# Reading a minibinder's interface with a folate synthesis protein

The starting design is a 63-residue minibinder that pairs two of its strands with target strands and rests its helix against a target helix. The target is the folate synthesis bifunctional protein from the spotted fever group, possibly just one domain of it.

Target sequence: MVKNNLDDYTLRLIADYNCKIITMHSLTVPPQKQKCLDFDKSPLASLNIWTEQEITKLEKCGFDRKNIILDPGIGFGKSVYQNLYILQHTKEFKNLGCEILVGHSRKSYISAFYNSKASERDLETIAISKYLMKNVVDYLRVHNVIEHQRFFVADHMIKYV

Starting design: MSKLRLIIDDDEELTEEERAKRKEEMIETIKKEGKEKEFVVGLSGDDFELVPDKEIITKIYKD

The predicted pose of the binder on its target:
């Protein structure tokens, strides 16, 4: 399957209007089920190589770093271990001057803990979202936004004295 | 105040023709409104999208 990538003209247009841009890491395009990051490096080392390349590319198109949103691509070319390791260490990307997005919702790594289909994974998704909130993520891409809102309102209110 | 934003993931799959049409619509929207509104453009594997402010929930407080 041929993936749509934005051409240089379109990227420069988006940058000229000061739009924010989300860029996501995927080991292959399209994703291949049996392939994952190199086991000889930590998952963060592999992603740091990618972030440097992406930031440089987007800066040359005219983007300020404050308008770049980095997405490590949970479920896109990572093993269960590699996905969990990345989720645990999202704050490691904060010092790049970019914002951080995580799209962990309903992904198949959850089935390693409890055999479930995607529609049944919202409980685990919200638990991980709470953990990510403590790790200074700026955006969460999730399916059940309403349940997230309800959860986080309750989580905030119980702490409010 | 720190902000956490939620973006809807709808699992939509598009044909190449639908993607090309959405790219044109995105470009036109940015040209018409981009000086007045903040837009987020996503590159998410084989997708891109224009994320309007109303789909971003901004009032989840962090301690």
């Amino acid at each position: 399957m041929v993936k749509n990538n934005l051409d240089d003209y379109t990227l420069r247009l988006i940058a000229d209007y000061n739009c924010k841009i989300i860029t996501m890491h995927s080991l292959t395009v399209p994703p291949q089920k049996q392939k994952c990051l190199d086991f000889d490096k930590s998952p963060l080392a592999s992603l740091n190589i990618w972030t440097e390349q992406e930031i440089t590319k987007l800066e040359k198109c005219g983007f300020d770093r404050k308008n770049i949103i980095l997405d490590p691509g949970i479920g896109f070319g990572k093993s269960v271990y590699q996905n969990l390791y990345i989720l645990q260490h999202t704050k490691e990307f904060k010092n790049l001057g970019c914002e951080i997005l995580v799209g962990h919702s309903r992904k198949s790594y959850i089935s390693a803990f409890y055999n479930s289909k995607a529609s049944e994974r919202d409980l685990e998704t919200i638990a991980i979202s709470k953990y990510l909130m403590k790790n200074v993520v700026d955006y969460l891409r999730v399916h059940n936004v309403i349940e997230h809102q309800r959860f986080f309102v309750a989580d905030h209110m119980i702490k409010y004295v | 105040m720190s902000k956490l934003r939620l973006i809807i993931d709808d699992d939509e799959e598009l044909t190449e023709e639908e993607r090309a049409k959405r790219k044109e619509e995105m470009i036109e929207t940015i040209k018409k409104e981009g000086k007045e509104k903040e837009f987020v453009v996503g590159l998410s594997g084989d997708d891109f999208e224009l994320v309007p402010d109303k789909e971003i929930i901004t009032k989840i407080y962090k301690d």

Binder strand 1 forms backbone hydrogen bonds with target D138, L140 and V142, and strand 2 with target K20 and I22. The binder helix covers target T10, L13 and Y17. All structures and binding effects here come from computation, not measurement. Each variant carries binder swaps made on the baseline, the best design so far.

## Strand 1 and the helix

Binder L4 sits against target M133, D138, Y139 and L140, while G34 in the binder helix grazes target Y17. How does L4→Y/G34→A affect recognition?

Prediction: Recognition suffers. The variant cannot be placed reliably. Either larger side chain might crowd its site.

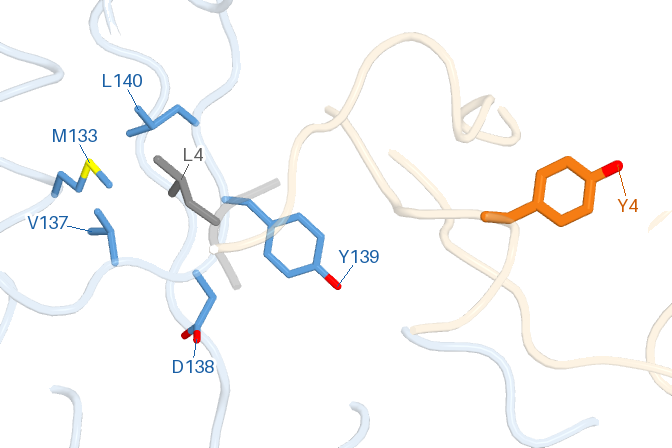
L4→Y overlaid on the baseline pose, with the old side chain gray, the new one orange, and target M133 and V137 through L140 blue. Only one of the repeated predictions is pictured each time, with dashes for its possible hydrogen bonds; the text counts only contacts that most of the models share.

Binder loop residue E13 has no steady partner, and helix residue I27 touches target T10 and L13. Is E13→R/I27→Y worth making?

Prediction: Probably not; binding is expected to fall. No dependable pose emerges. Tyrosine may be too bulky between the helices, though the charge reversal could also matter.

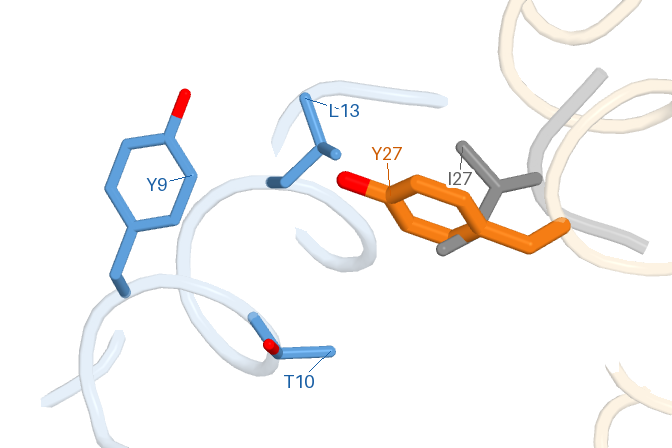
I27→Y beside target Y9, T10 and L13.

## Strand 2 and the loops

In the binder helix, K23 forms a salt bridge with target D7 and touches target T10. On strand 2, S44 brushes target M24. Is K23→S/S44→Y favourable or unfavourable?

Prediction: Neither; it looks neutral, and the baseline stays. Binder Y44 rests on target I22 and M24 and hydrogen-bonds to R141, but S23 loses the salt bridge. Gain and loss may cancel.

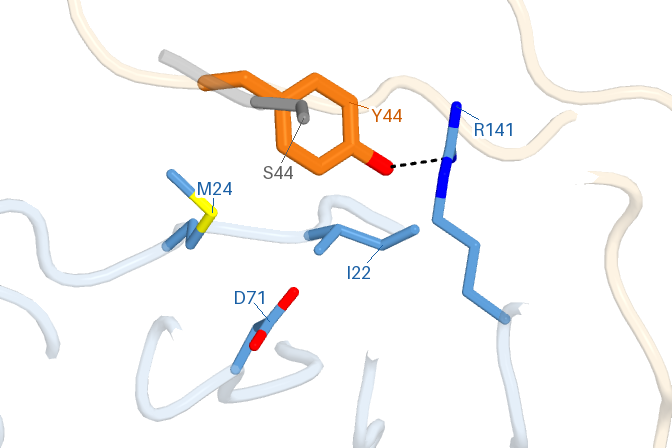
S44→Y with target I22, M24, D71 and R141.

Binder G42, on strand 2, scarcely reaches target I22. Does G42→A make a stronger binder or a weaker one?

Prediction: Neither; binding is equivalent, and the swap is set aside. The new methyl group meets target I22, apparently adding too little to matter.

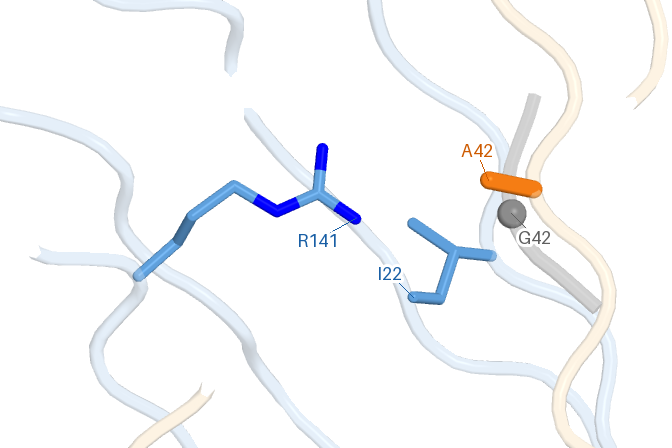
G42→A near target I22 and R141.

Binder loop residue D11 hydrogen-bonds to target H143. What does D11→Q do to affinity?

Prediction: It leaves affinity alone and is not kept. Glutamine bonds to target R141 instead, plausibly an even trade.

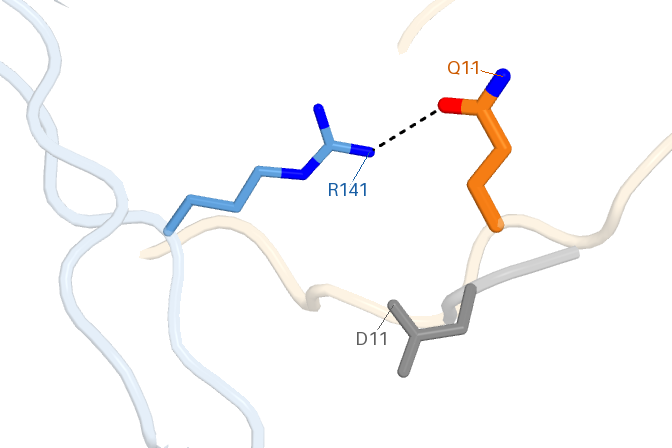
D11→Q beside target R141, with the old binder overlaid on the new pose.

In the binder loops, E13 lacks a lasting contact and D46 grazes target K3. What is the effect of E13→Y/D46→Q on recognition?

Prediction: Recognition looks essentially the same, so the baseline stands. Binder Y13 finds no steady partner, while Q46 meets target V29. The pose shifts, and new helix contacts may offset those that binder L4 loses.

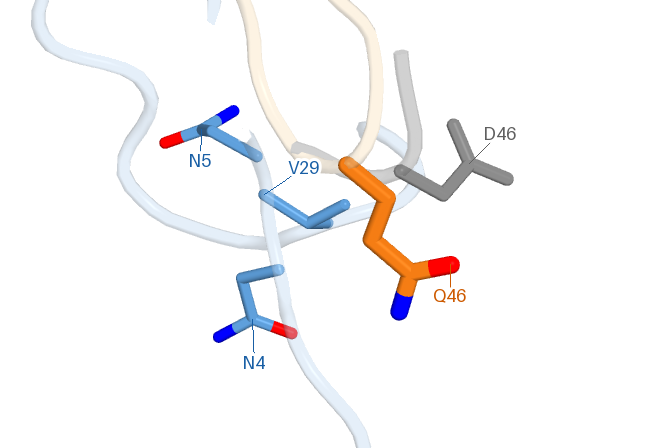
D46→Q with target N4, N5 and V29, the old binder overlaid on the new pose.

Just past strand 1, binder D9 lies against target R141, V142 and H143. Is D9→I worthwhile?

Prediction: Not for binding; no change is expected, and D9 stays. Isoleucine keeps the same neighbours and the backbone hydrogen bond to target V142, suggesting that the backbone matters most here.

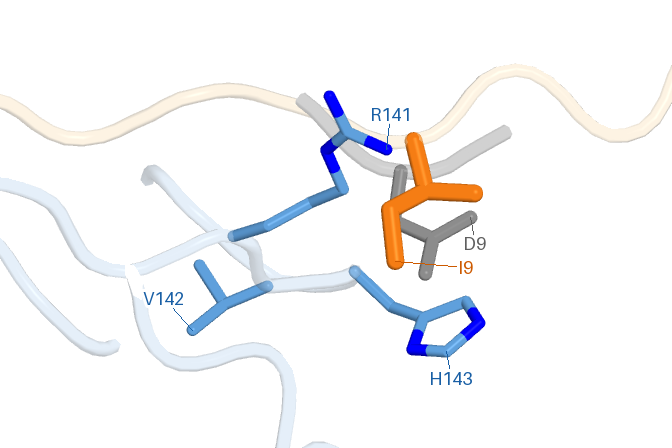
D9→I against target R141, V142 and H143.

Binder L43, on strand 2, touches target L6 and I21 and makes a backbone hydrogen bond with I22. Does L43→V count as favourable or unfavourable?

Prediction: Favourable, and this becomes the baseline. Valine keeps those contacts, while binder F48 gains target T10, L11 and I14. The shorter side chain, well suited to strands, may give that ring room to settle.

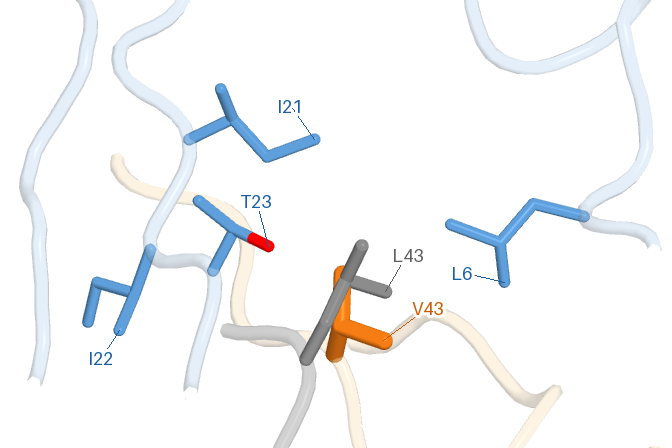
L43→V among target L6, I21, I22 and T23.

## Around the target helix and the paired strands

Binder helix residue K35 touches target Y17, and F48 on strand 3 now contacts target L6, D7, T10, L11 and I14. Is the K35→H/F48→W variant stronger or weaker than the baseline?

Prediction: Weaker. Histidine still meets target Y17, but tryptophan retains only target L6. The larger ring probably fits poorly, although neither swap is tested alone.

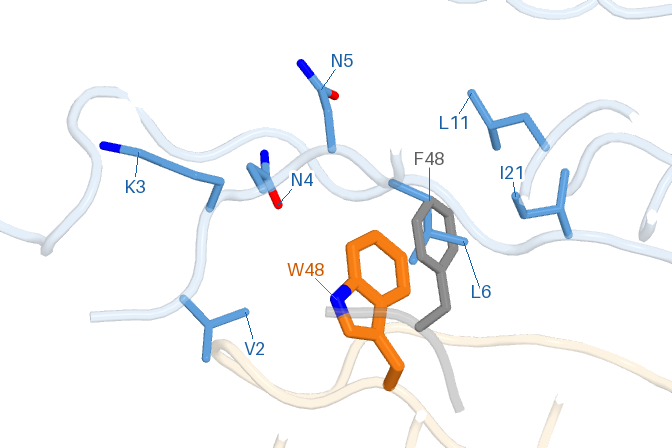
F48→W with target residues including L6, L11 and I21.

Binder I30 in the helix leans on target Y17 and C19, and V40 on strand 2 leans on target I22. What happens to affinity with I30→F/V40→E?

Prediction: It drops sharply. The pose is too uncertain to show why. Crowding by the ring and a charge beside a nonpolar side chain are both plausible causes.

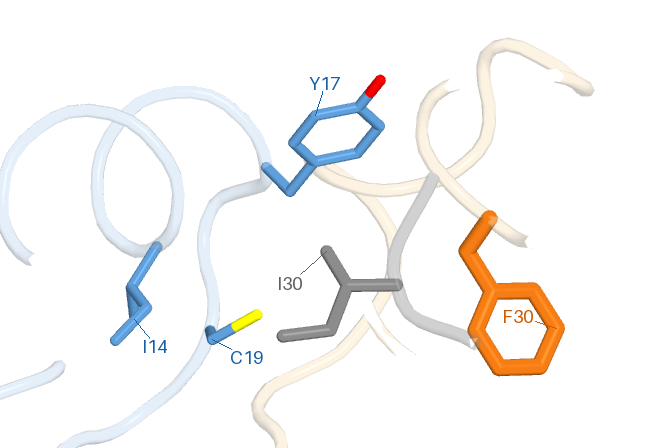
I30→F overlaid on the baseline pose, near target I14, Y17 and C19.

Besides pairing its backbone, binder R5 on strand 1 forms a salt bridge with target E99 and hydrogen-bonds to Y139, despite lying near the target's positive K20. Binder loop residue G45 skims target L6 and V29. How does recognition respond to R5→V/G45→M?

Prediction: It suffers. The pose shifts, binder V5 holds no steady contact, and M45 only brushes target M24, V29 and P31. Losing arginine may loosen strand 1, though methionine could also drive the shift.

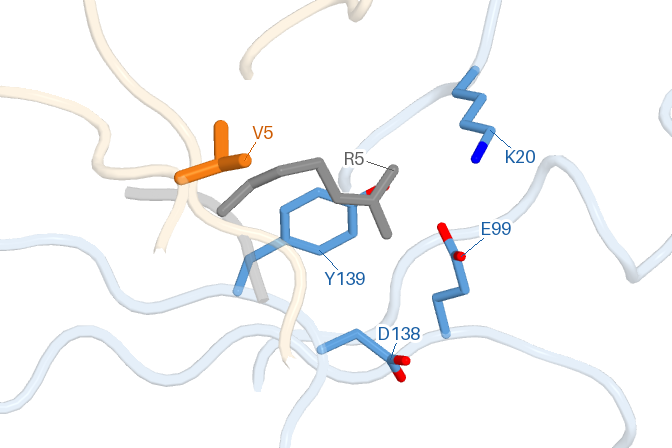
R5→V with target K20, E99, D138 and Y139.

Binder V41, on strand 2, touches target I14 and pairs its backbone with target K20 and I22. Is V41→L worth it?

Prediction: Probably not; binding should fall. No trustworthy pose results. Leucine reaches farther and favours strands less than valine, so it may disturb the pairing.

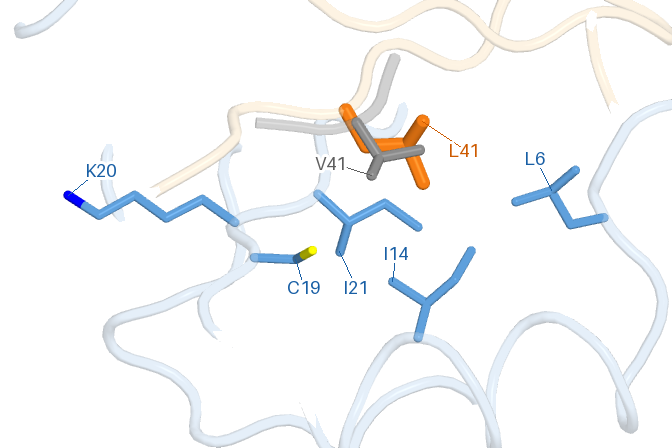
V41→L among target L6, I14, C19, K20 and I21.

## Strands 1 and 4 and their neighbours

Binder G34 lightly touches target Y17, and I60 on strand 4 rests on target F152. Is G34→D/I60→W favourable or unfavourable for binding?

Prediction: Unfavourable. The variant has no reliable placement. Both replacements of binder G34 occur in losing pairs, hinting at limited room without isolating the cause.

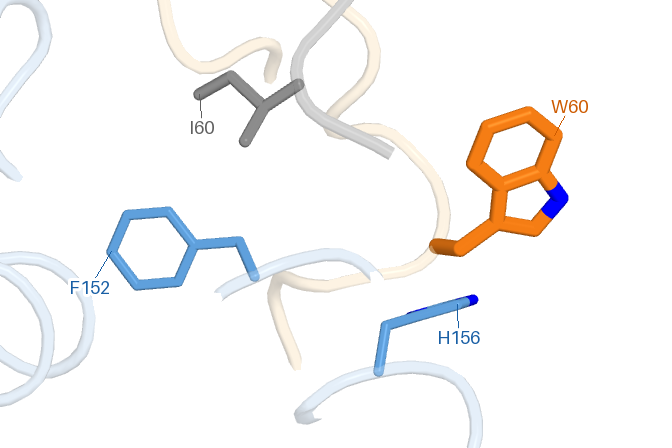
I60→W overlaid on the baseline pose, beside target F152 and H156.

Binder L6 on strand 1 contacts target L140, and binder V40 contacts target I22. Does L6→M/V40→I give a stronger or a weaker binder?

Prediction: A stronger one, and both swaps join the baseline. Methionine reaches target V145, H148 and Q149, while isoleucine spans target I22 and Y139. Broader nonpolar packing at either site could explain the gain.

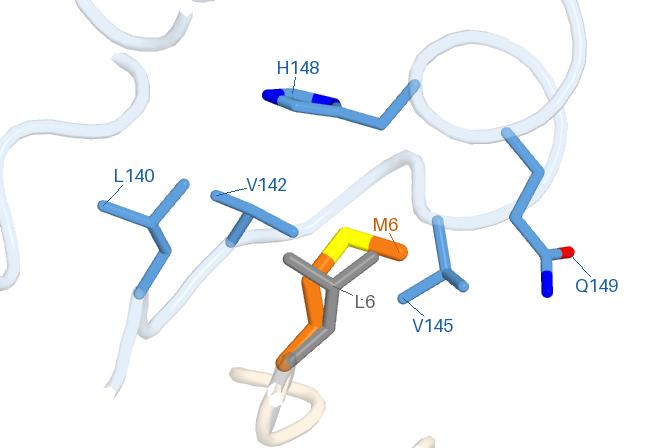
L6→M with target L140, V142, V145, H148 and Q149.

Binder G42 hardly meets target I22, and K59 on strand 4 only grazes target Q149. What does G42→A/K59→F do to affinity?

Prediction: It raises affinity greatly, and both swaps are kept. Alanine touches target I22, and phenylalanine nestles among target M133, F152, V153 and H156. Because G42→A alone looks neutral on an earlier baseline, the ring covering this largely nonpolar patch probably supplies most of the gain.

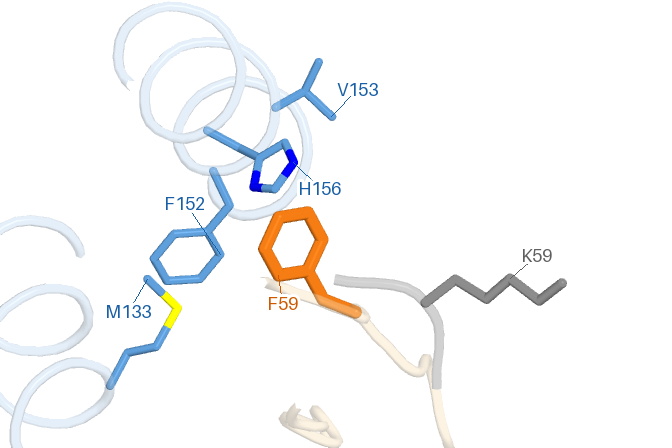
K59→F among target M133, F152, V153 and H156.

Binder I57, on strand 4, lies against target V145 and Q149. Is I57→V worth adopting?

Prediction: Not for binding; no change is expected, and I57 stays. Valine keeps both partners, so the extra carbon seems dispensable.

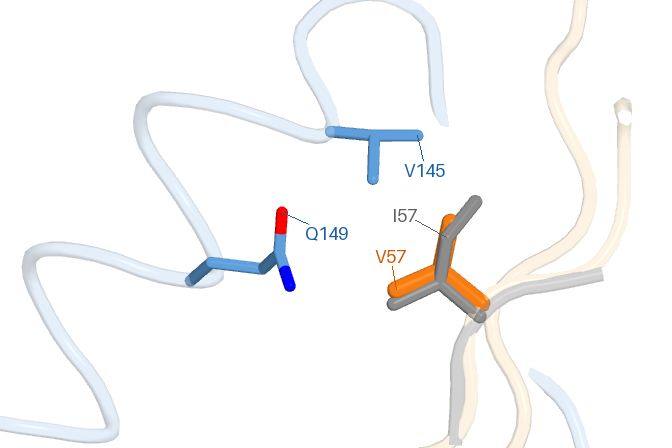
I57→V beside target V145 and Q149.

## The whole interface

The best design carries L6→M/V40→I/G42→A/L43→V/K59→F. It is predicted to bind far better than the start, with a confidently modelled interface.

Final design: MSKLRMIIDDDEELTEEERAKRKEEMIETIKKEGKEKEFIVAVSGDDFELVPDKEIITFIYKD

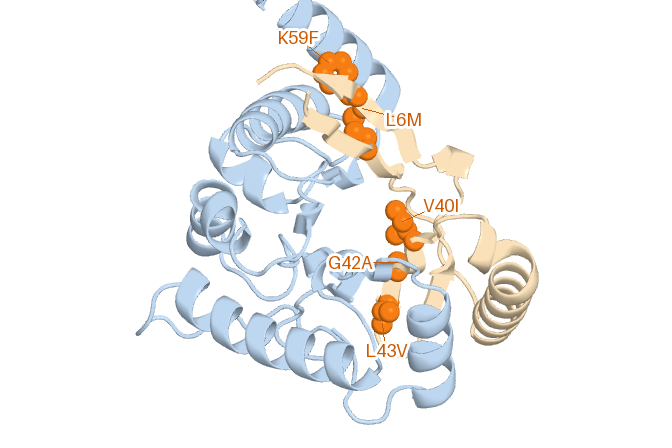
The final complex, with the target pale blue, the binder pale orange and the changed side chains as orange spheres.

The predictions favour keeping both strand pairings: binder R5, I7 and D9 along target D138, L140 and V142, and binder F39, V41 and V43 along target K20 and I22. Valine is preferred to leucine at binder positions 41 and 43.

Around that frame, they favour well-fitted nonpolar side chains: binder F59 on the patch around target F152, binder F48 against target T10, L11 and I14, and binder M6 and I40 as a pair. The swaps tried at binder loop positions 9, 11 and 46 offer no computed gain.

They argue against extra bulk at binder positions 4, 27, 30, 34, 48 and 60, a negative charge at 40, and removing R5. Each of these cautions rests on paired swaps, so the individual cause remains uncertain.